The binder covered a largely nonpolar surface on a DUF7793 domain-containing protein from a Flavobacteriales bacterium, where helical leucines and methionines lay beside loop residues and a few acidic side chains. All structures and effects on binding described here were a prediction model's estimates, not measurements.

Target sequence: MDRSILTMAARMMLTDDGRIIEVRFHEGRDLDVPGLMEVQKRRGELTRARCGMLSIFPPGTLSELAVMDVDFFGETNANEQLIALAIVTADDLGEAMSSLYYGYHPQAFPTRIFRDGPEARGWLLEMIARDGV

Starting binder sequence: MSRKVTKEDLEEILKELKEIYDEVVELIKDDEERRETLKKVMDILKKEIENASDEEKAEVLRKVLHFESILYFLRDKYKEEKQ

Folding the sequences together gives this model.
């Protein structure tokens, strides 16, 4: 049974033989700075290994404005742990809003937005395989 | 006393949104990718306003107001970058 952590903003799980941190954000809840920062800070509780991260957002997810002004990954030194980040959005608006955020806060590791969870996971596994160089 | 959000309310807010949208697009005319993303959001919100059921209108208003706030944020940031 996979280990999971329930946070204010999301359920976090270690999946794919410890290679991916899966983050499933709660439905019906706006994102805020404390919630997103908690997710980033708790990455290390699931694994200490370099890994991929898969963030999954439900339909209609919005964020408080303060979220735009914070680089959650940079402030938590995510490039020390994360090989790549895949974001799965449920609708066109979520995809566009995610694109705005990551355009404003580009990351040192590959970051890509998907509409399909299996496609996102496949891409992450490819990136993880390449990192061994 | 609160009242229901109407299509006319949404269309009025959309006009306000368009004003700040045009300002931001002009400030970032050199950033084609970001301009295209902002246009996608505008197009999505226009469709939601057109198609929203009575039950959905309050949520659509929330999305429109949220994007308006983001546009003001981007305007301020791009003005700082242009200095």
């Amino acid at each position: 049974m996979d280990r999971s952590i329930l946070t204010m903003a999301a359920r976090m799980m270690l999946t794919d033989d410890g290679r991916i941190i899966e983050v499933r954000f709660h439905e019906g809840r706006d994102l805020d700075v404390p919630g997103l920062m908690e997710v980033q800070k708790r990455r290390g509780e699931l694994t200490r290994a370099r890994c991929g991260m898969l963030s999954i957002f439900p339909p209609g997810t919005l964020s408080e404005l303060a979220v735009m002004d914070v680089d959650f990954f940079g402030e938590t030194n995510a490039n020390e742990q994360l090989i790549a980040l895949a974001i799965v959005t449920a609708d066109d608006l979520g995809e566009a809003m995610s694109s705005l955020y990551y355009g404003y806060h580009p990351q040192a590791f590959p970051t890509r937005i998907f509409r399909d969870g299996p496609e996102a996971r496949g891409w992450l596994l490819e990136m993880i395989a390449r990192d061994g160089v | 006393m609160s009242r229901k959000v109407t299509k006319e309310d949404l269309e009025e807010i959309l006009k306000e949104l368009k004003e700040i949208y045009d300002e931001v697009v002009e400030l970032i005319k050199d950033d084609e990718e970001r301009r295209e993303t902002l246009k996608k959001v505008m197009d999505i919100l226009k469709k939601e306003i057109e198609n929203a059921s009575d039950e959905e209108k309050a949520e659509v208003l929330r999305k429109v107001l949220h994007f308006e706030s983001i546009l003001y944020f981007l305007r301020d940031k791009y003005k700082e970058e242009k200095q």

The 83-residue minibinder used two helices. Helix 2 lay along the target from Asp92 to Gly103, while helix 3 reached target Asp30, the stretch from Leu62 to Asp69, and residues including Met97 and Tyr104. Each mutant was built from and compared with the baseline, the best design up to that point, and its substitutions were kept only if it did better.

## I70V

The I70V mutant looked like neither a better nor a worse binder than the baseline in the prediction. Valine, like isoleucine, packed from helix 3 against target Met68 and Met97, suggesting that the missing methyl group had contributed little. Ile70 stayed.

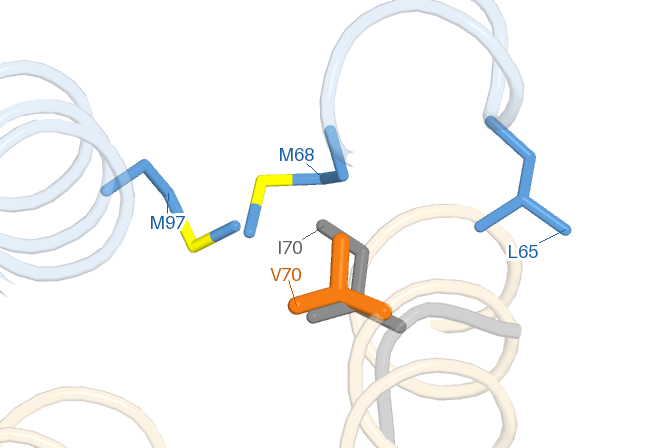
I70V near target Leu65, Met68 and Met97, with the old side chain gray, the new one orange and target residues blue. Only one of the repeated predictions is pictured each time, with dashes for its possible hydrogen bonds; a bond that most other predictions lack is treated as absent in the text.

## H66N

In terms of predicted binding, H66N was an improvement and became the baseline. On helix 3, asparagine preserved histidine's contact with target Leu62 and hydrogen bond to the Ser63 backbone, but no longer packed against Ser63. Binder Arg62 gained a hydrogen bond to the target's Gly60 backbone, so the smaller amide may have let the helix fit this loop better.

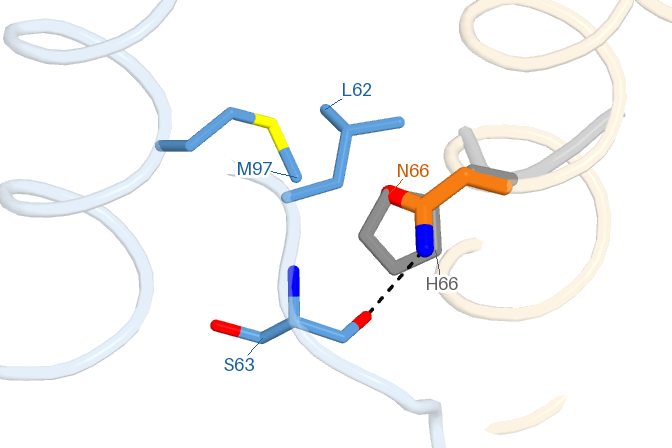
H66N beside target Leu62, Ser63 and Met97.

## R62V and N66Q

When R62V and N66Q were introduced, modelled binding was severely weakened. Valine could not supply binder Arg62's salt bridge to target Asp30 or its bond to Gly60, and glutamine lengthened the side chain that bonded to target Ser63. No reliable complex emerged, and the two effects could not be separated.

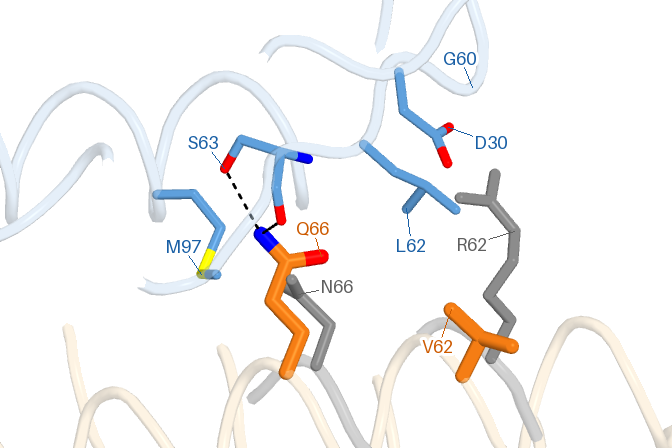
R62V and N66Q with target Asp30, Gly60, Leu62, Ser63 and Met97.

## I44T and R62K

The binder bearing I44T and R62K was predicted to engage the target far less tightly. On helix 2, Thr44 traded isoleucine's packing against target Asp92 and Leu93 for a hydrogen bond to Asp92. Lysine kept the salt bridge to target Asp30 but missed Gly60. Binder Thr37 and Leu38 also left target Leu100, and Val41 left Met97, suggesting that helix 2 had slid. Either substitution could have been responsible.

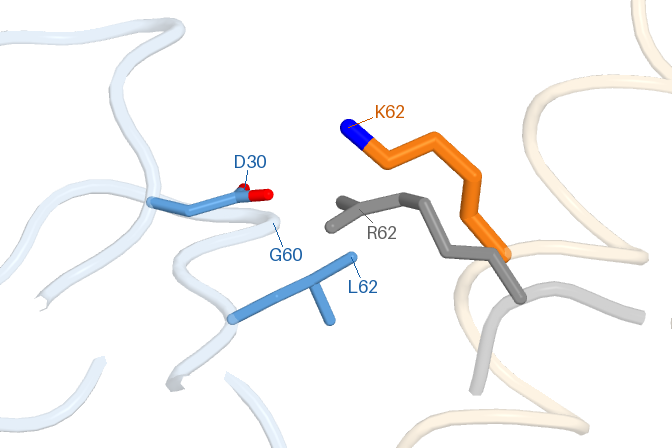
R62K with target Asp30, Gly60 and Leu62.

## F67M

With F67M in place, the binder appeared to underperform the baseline in the model. Methionine on helix 3 retained phenylalanine's contact with target Met97 and added Leu100, but binder Val41 lost Met97. The rigid ring may have organized this nonpolar cluster better than a flexible chain.

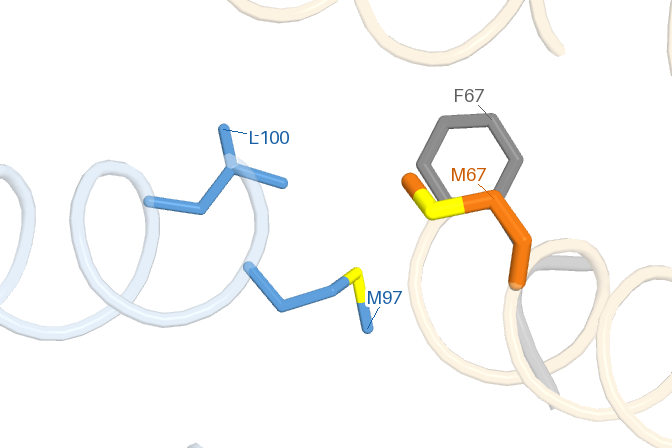
F67M beside target Met97 and Leu100.

## K63M

The K63M mutant looked like a worse binder in the prediction. Lys63 on helix 3 had lain against target Leu62 and Leu93, whereas methionine touched only Leu93. Lysine's hydrocarbon stem probably already provided the packing needed, leaving no benefit in removing its polar tip.

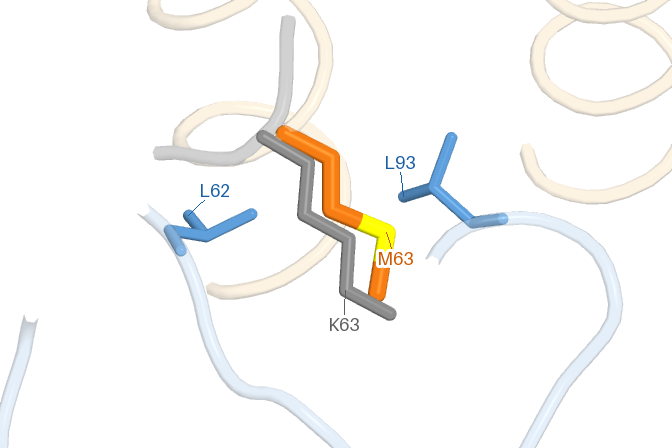
K63M with target Leu62 and Leu93.

## R62Y

For computed binding, R62Y was a step backward. Tyrosine packed against target Asp30 and Leu62 and hydrogen-bonded to Asp30, but the salt bridge and the Gly60 bond disappeared. Although binder Leu74 gained target Tyr104, a neutral hydroxyl seemed a poor replacement for arginine's charged group with its several hydrogen-bond donors.

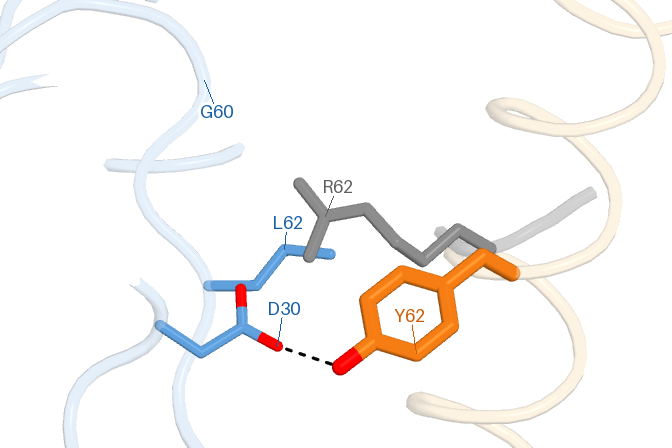
R62Y with target Asp30, Gly60 and Leu62.

## R62L and K77M

Introducing R62L and K77M sharply weakened predicted binding. Together they removed the helix 3 charges that paired with target Asp30 and Asp69, respectively, and the model could no longer place the binder with confidence. Losing those salt bridges was a plausible cause, though each one's share was unknown.

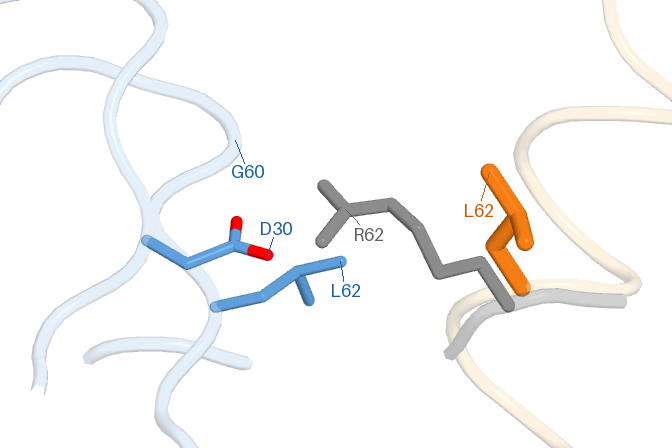
R62L with target Asp30, Gly60 and Leu62.

## K63Q and S69E

The binder bearing K63Q and S69E was expected to engage the target more tightly, and it became the baseline. On helix 3, Gln63 still lay against target Leu62 and Leu93, and Glu69, like serine, against Leu65, while binder Ile70 lost target Met97. These contacts did not explain the gain, and neither substitution could be credited alone.

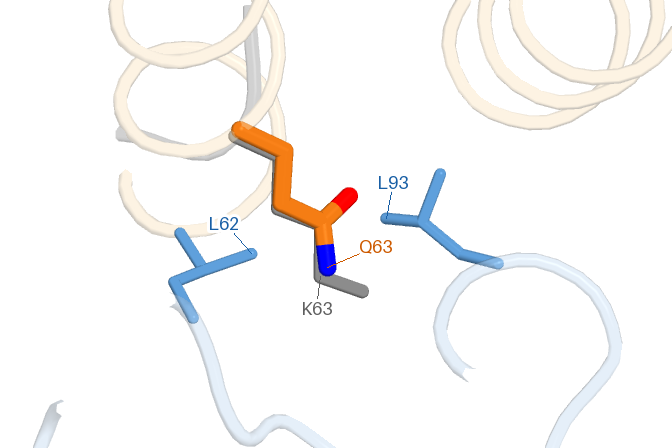
K63Q with target Leu62 and Leu93.

## T37I

With T37I in place, the modelled binder underperformed the baseline. Isoleucine on helix 2 met the same target residues as threonine, Ser99 and Leu100. Farther away, binder Tyr78 gained a hydrogen bond to target Tyr104 while Phe73 lost its packing there, hinting that the added bulk had disturbed the fit.

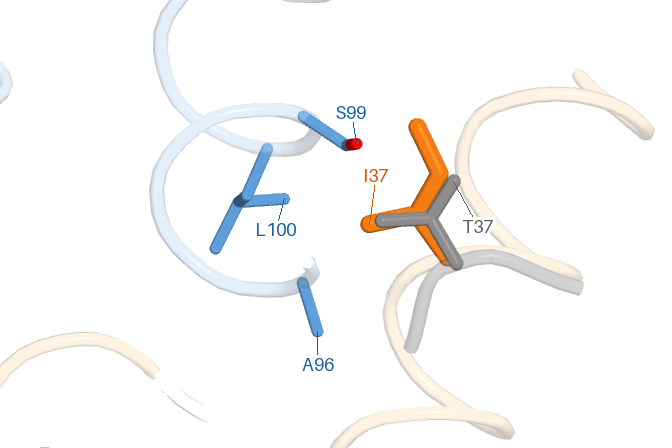
T37I near target Ala96, Ser99 and Leu100.

## I70K

The I70K mutant looked like a better binder in the prediction and became the baseline. Ile70 had by then touched only target Met68. Lysine packed against Leu65, Met68 and Met97 and hydrogen-bonded to both the backbone and side chain of target Ser63, although binder Gln63 lost target Leu62. The long stem apparently served the nonpolar patch while delivering an amino group to the loop, which neither isoleucine nor valine could do.

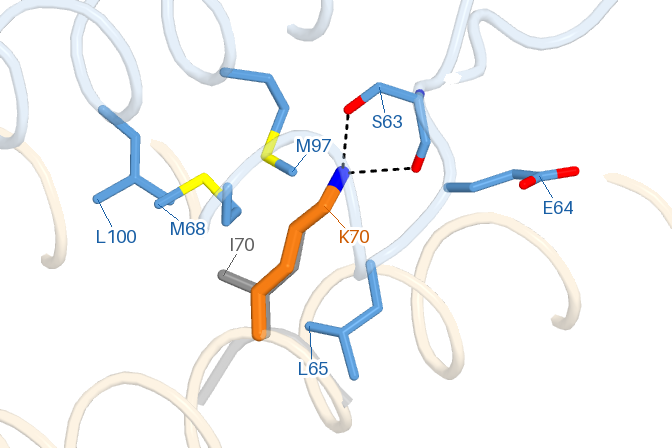
I70K among target Ser63, Glu64, Leu65, Met68, Met97 and Leu100.

## R34M

In predicted binding, R34M was neither a gain nor a loss. Arg34 on helix 2 had only grazed target Gly103 and Tyr104, whereas methionine packed against both and against Leu100. However, binder Lys70, Leu74 and Tyr78 lost target Leu65, Leu100 and Tyr104, respectively, perhaps cancelling the benefit. Arg34 stayed.

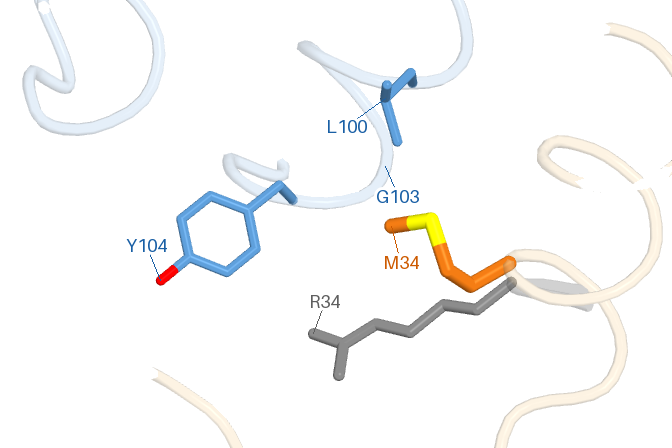
R34M beside target Leu100, Gly103 and Tyr104.

## F67W

When F67W was introduced, computed binding was greatly weakened. Tryptophan added target Leu93 and Ala96 to phenylalanine's partners, Met97 and Leu100. Binder Val41 shifted from target Ala96 and Met97 to Leu93, and Thr37 from Ser99 to Ala96. The larger ring probably crowded helix 2 out of position despite making more contacts itself.

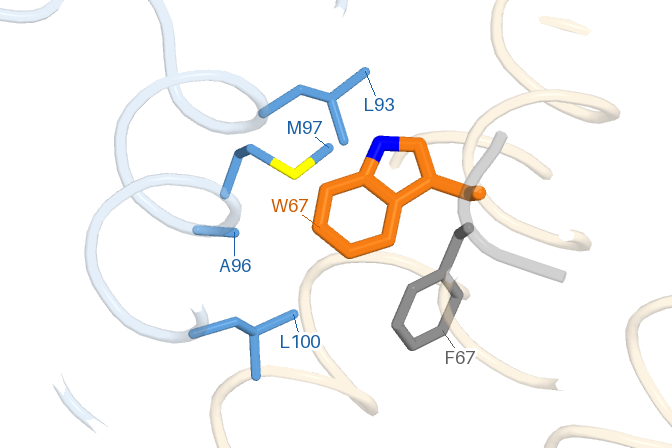
F67W against target Leu93, Ala96, Met97 and Leu100.

## L45A and E69S

The binder bearing L45A and E69S was predicted to engage the target less tightly. Alanine on helix 2 lost leucine's contact with target Leu93, while the restored serine still touched Leu65. Binder Ile44 also lost target Leu93, Val41 lost Met97, and Arg62 lost its Gly60 bond. Thinner packing was a plausible cause, but the reversion at position 69 could also have contributed.

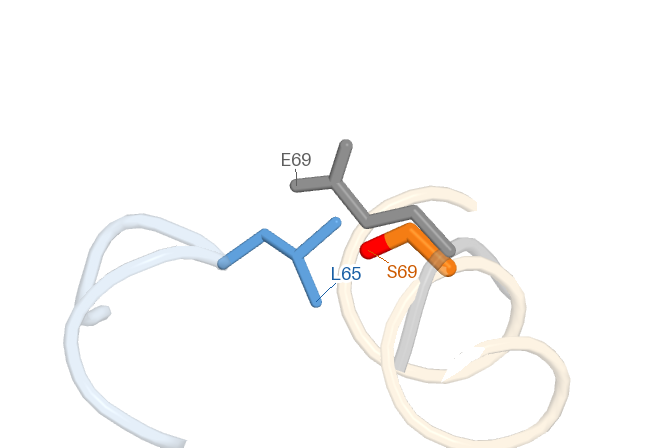
E69S beside target Leu65.

## I44K and F73R

With I44K and F73R in place, the binder fell far short of the baseline in the prediction. Ile44 had packed against target Asp92 and Leu93, and Phe73 on helix 3 against Leu65, Met68, Asp69 and Tyr104. No dependable arrangement was found for the mutant. The nearby aspartates apparently could not compensate for placing charges on nonpolar surfaces, though neither substitution was tested alone.

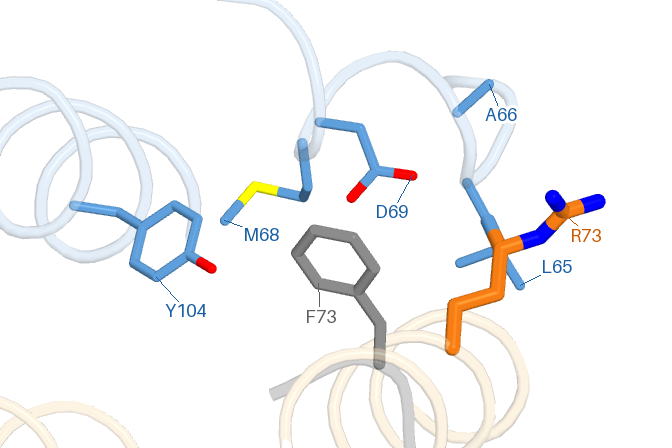
F73R with target Leu65, Ala66, Met68, Asp69 and Tyr104.

## L45F

The L45F mutant looked like a worse binder in the model. Phenylalanine kept leucine's contact with target Leu93, but binder Arg62 lost its bond to target Gly60, Phe67 lost Leu100, and Lys70 lost Leu65. The ring may have displaced helix 3 without finding a new partner itself.

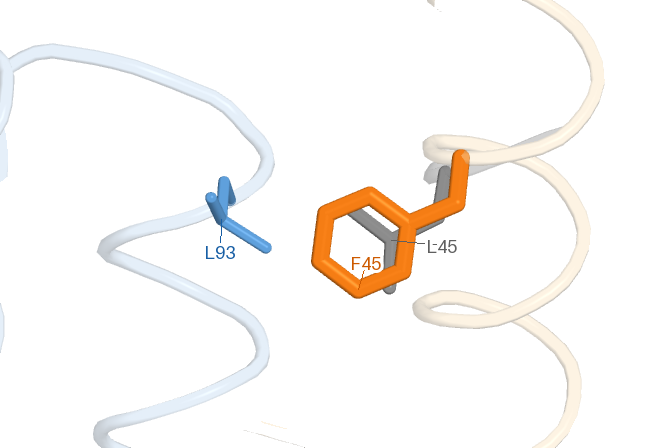
L45F beside target Leu93.

## T37L

In terms of predicted binding, T37L was a large step backward. Leucine added target Ala96 to threonine's contacts with Ser99 and Leu100, but binder Phe67, Lys70 and Tyr78 lost target Leu100, Leu65 and Tyr104, respectively. As with isoleucine, a larger nonpolar group here seemed to unsettle helix 3.

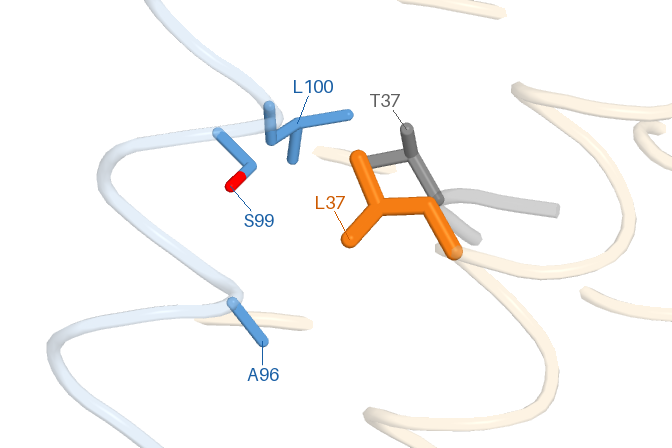
T37L against target Ala96, Ser99 and Leu100.

## V41I

Introducing V41I left modelled binding essentially unchanged. Isoleucine on helix 2 kept valine's contacts with target Ala96 and Met97 and reached Leu100. Binder Phe67 lost target Leu100 and Lys70 lost Leu65 and Met97, so packing seemed to have been merely redistributed. Val41 stayed.

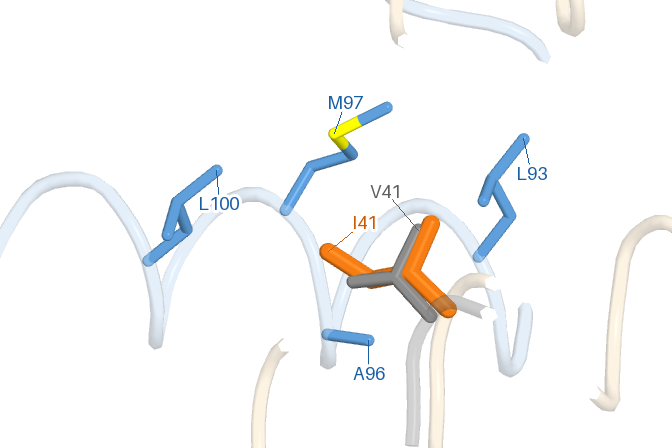
V41I with target Leu93, Ala96, Met97 and Leu100.

## The resulting design

The best design carried K63Q, H66N, S69E and I70K, all on helix 3. It was predicted to bind far better than the starting design, with a confidently modelled interface.

Final binder sequence: MSRKVTKEDLEEILKELKEIYDEVVELIKDDEERRETLKKVMDILKKEIENASDEEKAEVLRQVLNFEEKLYFLRDKYKEEKQ

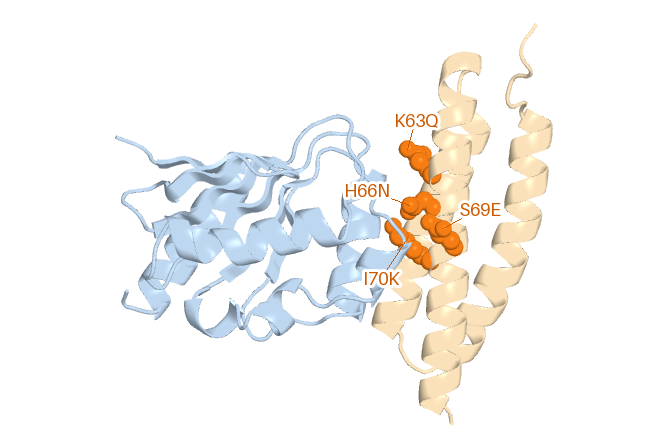
The final complex, with the target pale blue, the binder pale orange and side chains that differ from the start as orange spheres.

Against the target's nonpolar helix face, from Leu93 to Leu100, the predictions favored closely sized side chains: threonine at binder position 37, valine or isoleucine at 41, leucine at 45 and phenylalanine at 67, accompanied by Leu38 and Ile44. Binder Phe73, Leu74 and Tyr78 gathered around target Tyr104, although their individual contributions were not isolated.

Toward the target's loops, the predictions favored polar groups with the proper reach: binder Arg62 for target Asp30 and Gly60, and Asn66 and Lys70 for target Ser63, with the lysine's stem covering Leu65, Met68 and Met97. Binder Gln63 and Glu69 were favored as a pair, and Lys77 supplied a salt bridge to target Asp69. The predictions argued against extra bulk at binder positions 37, 45 and 67, against replacing Arg62 and, less certainly because the substitutions came in pairs, against polar or charged residues at 44 and 73.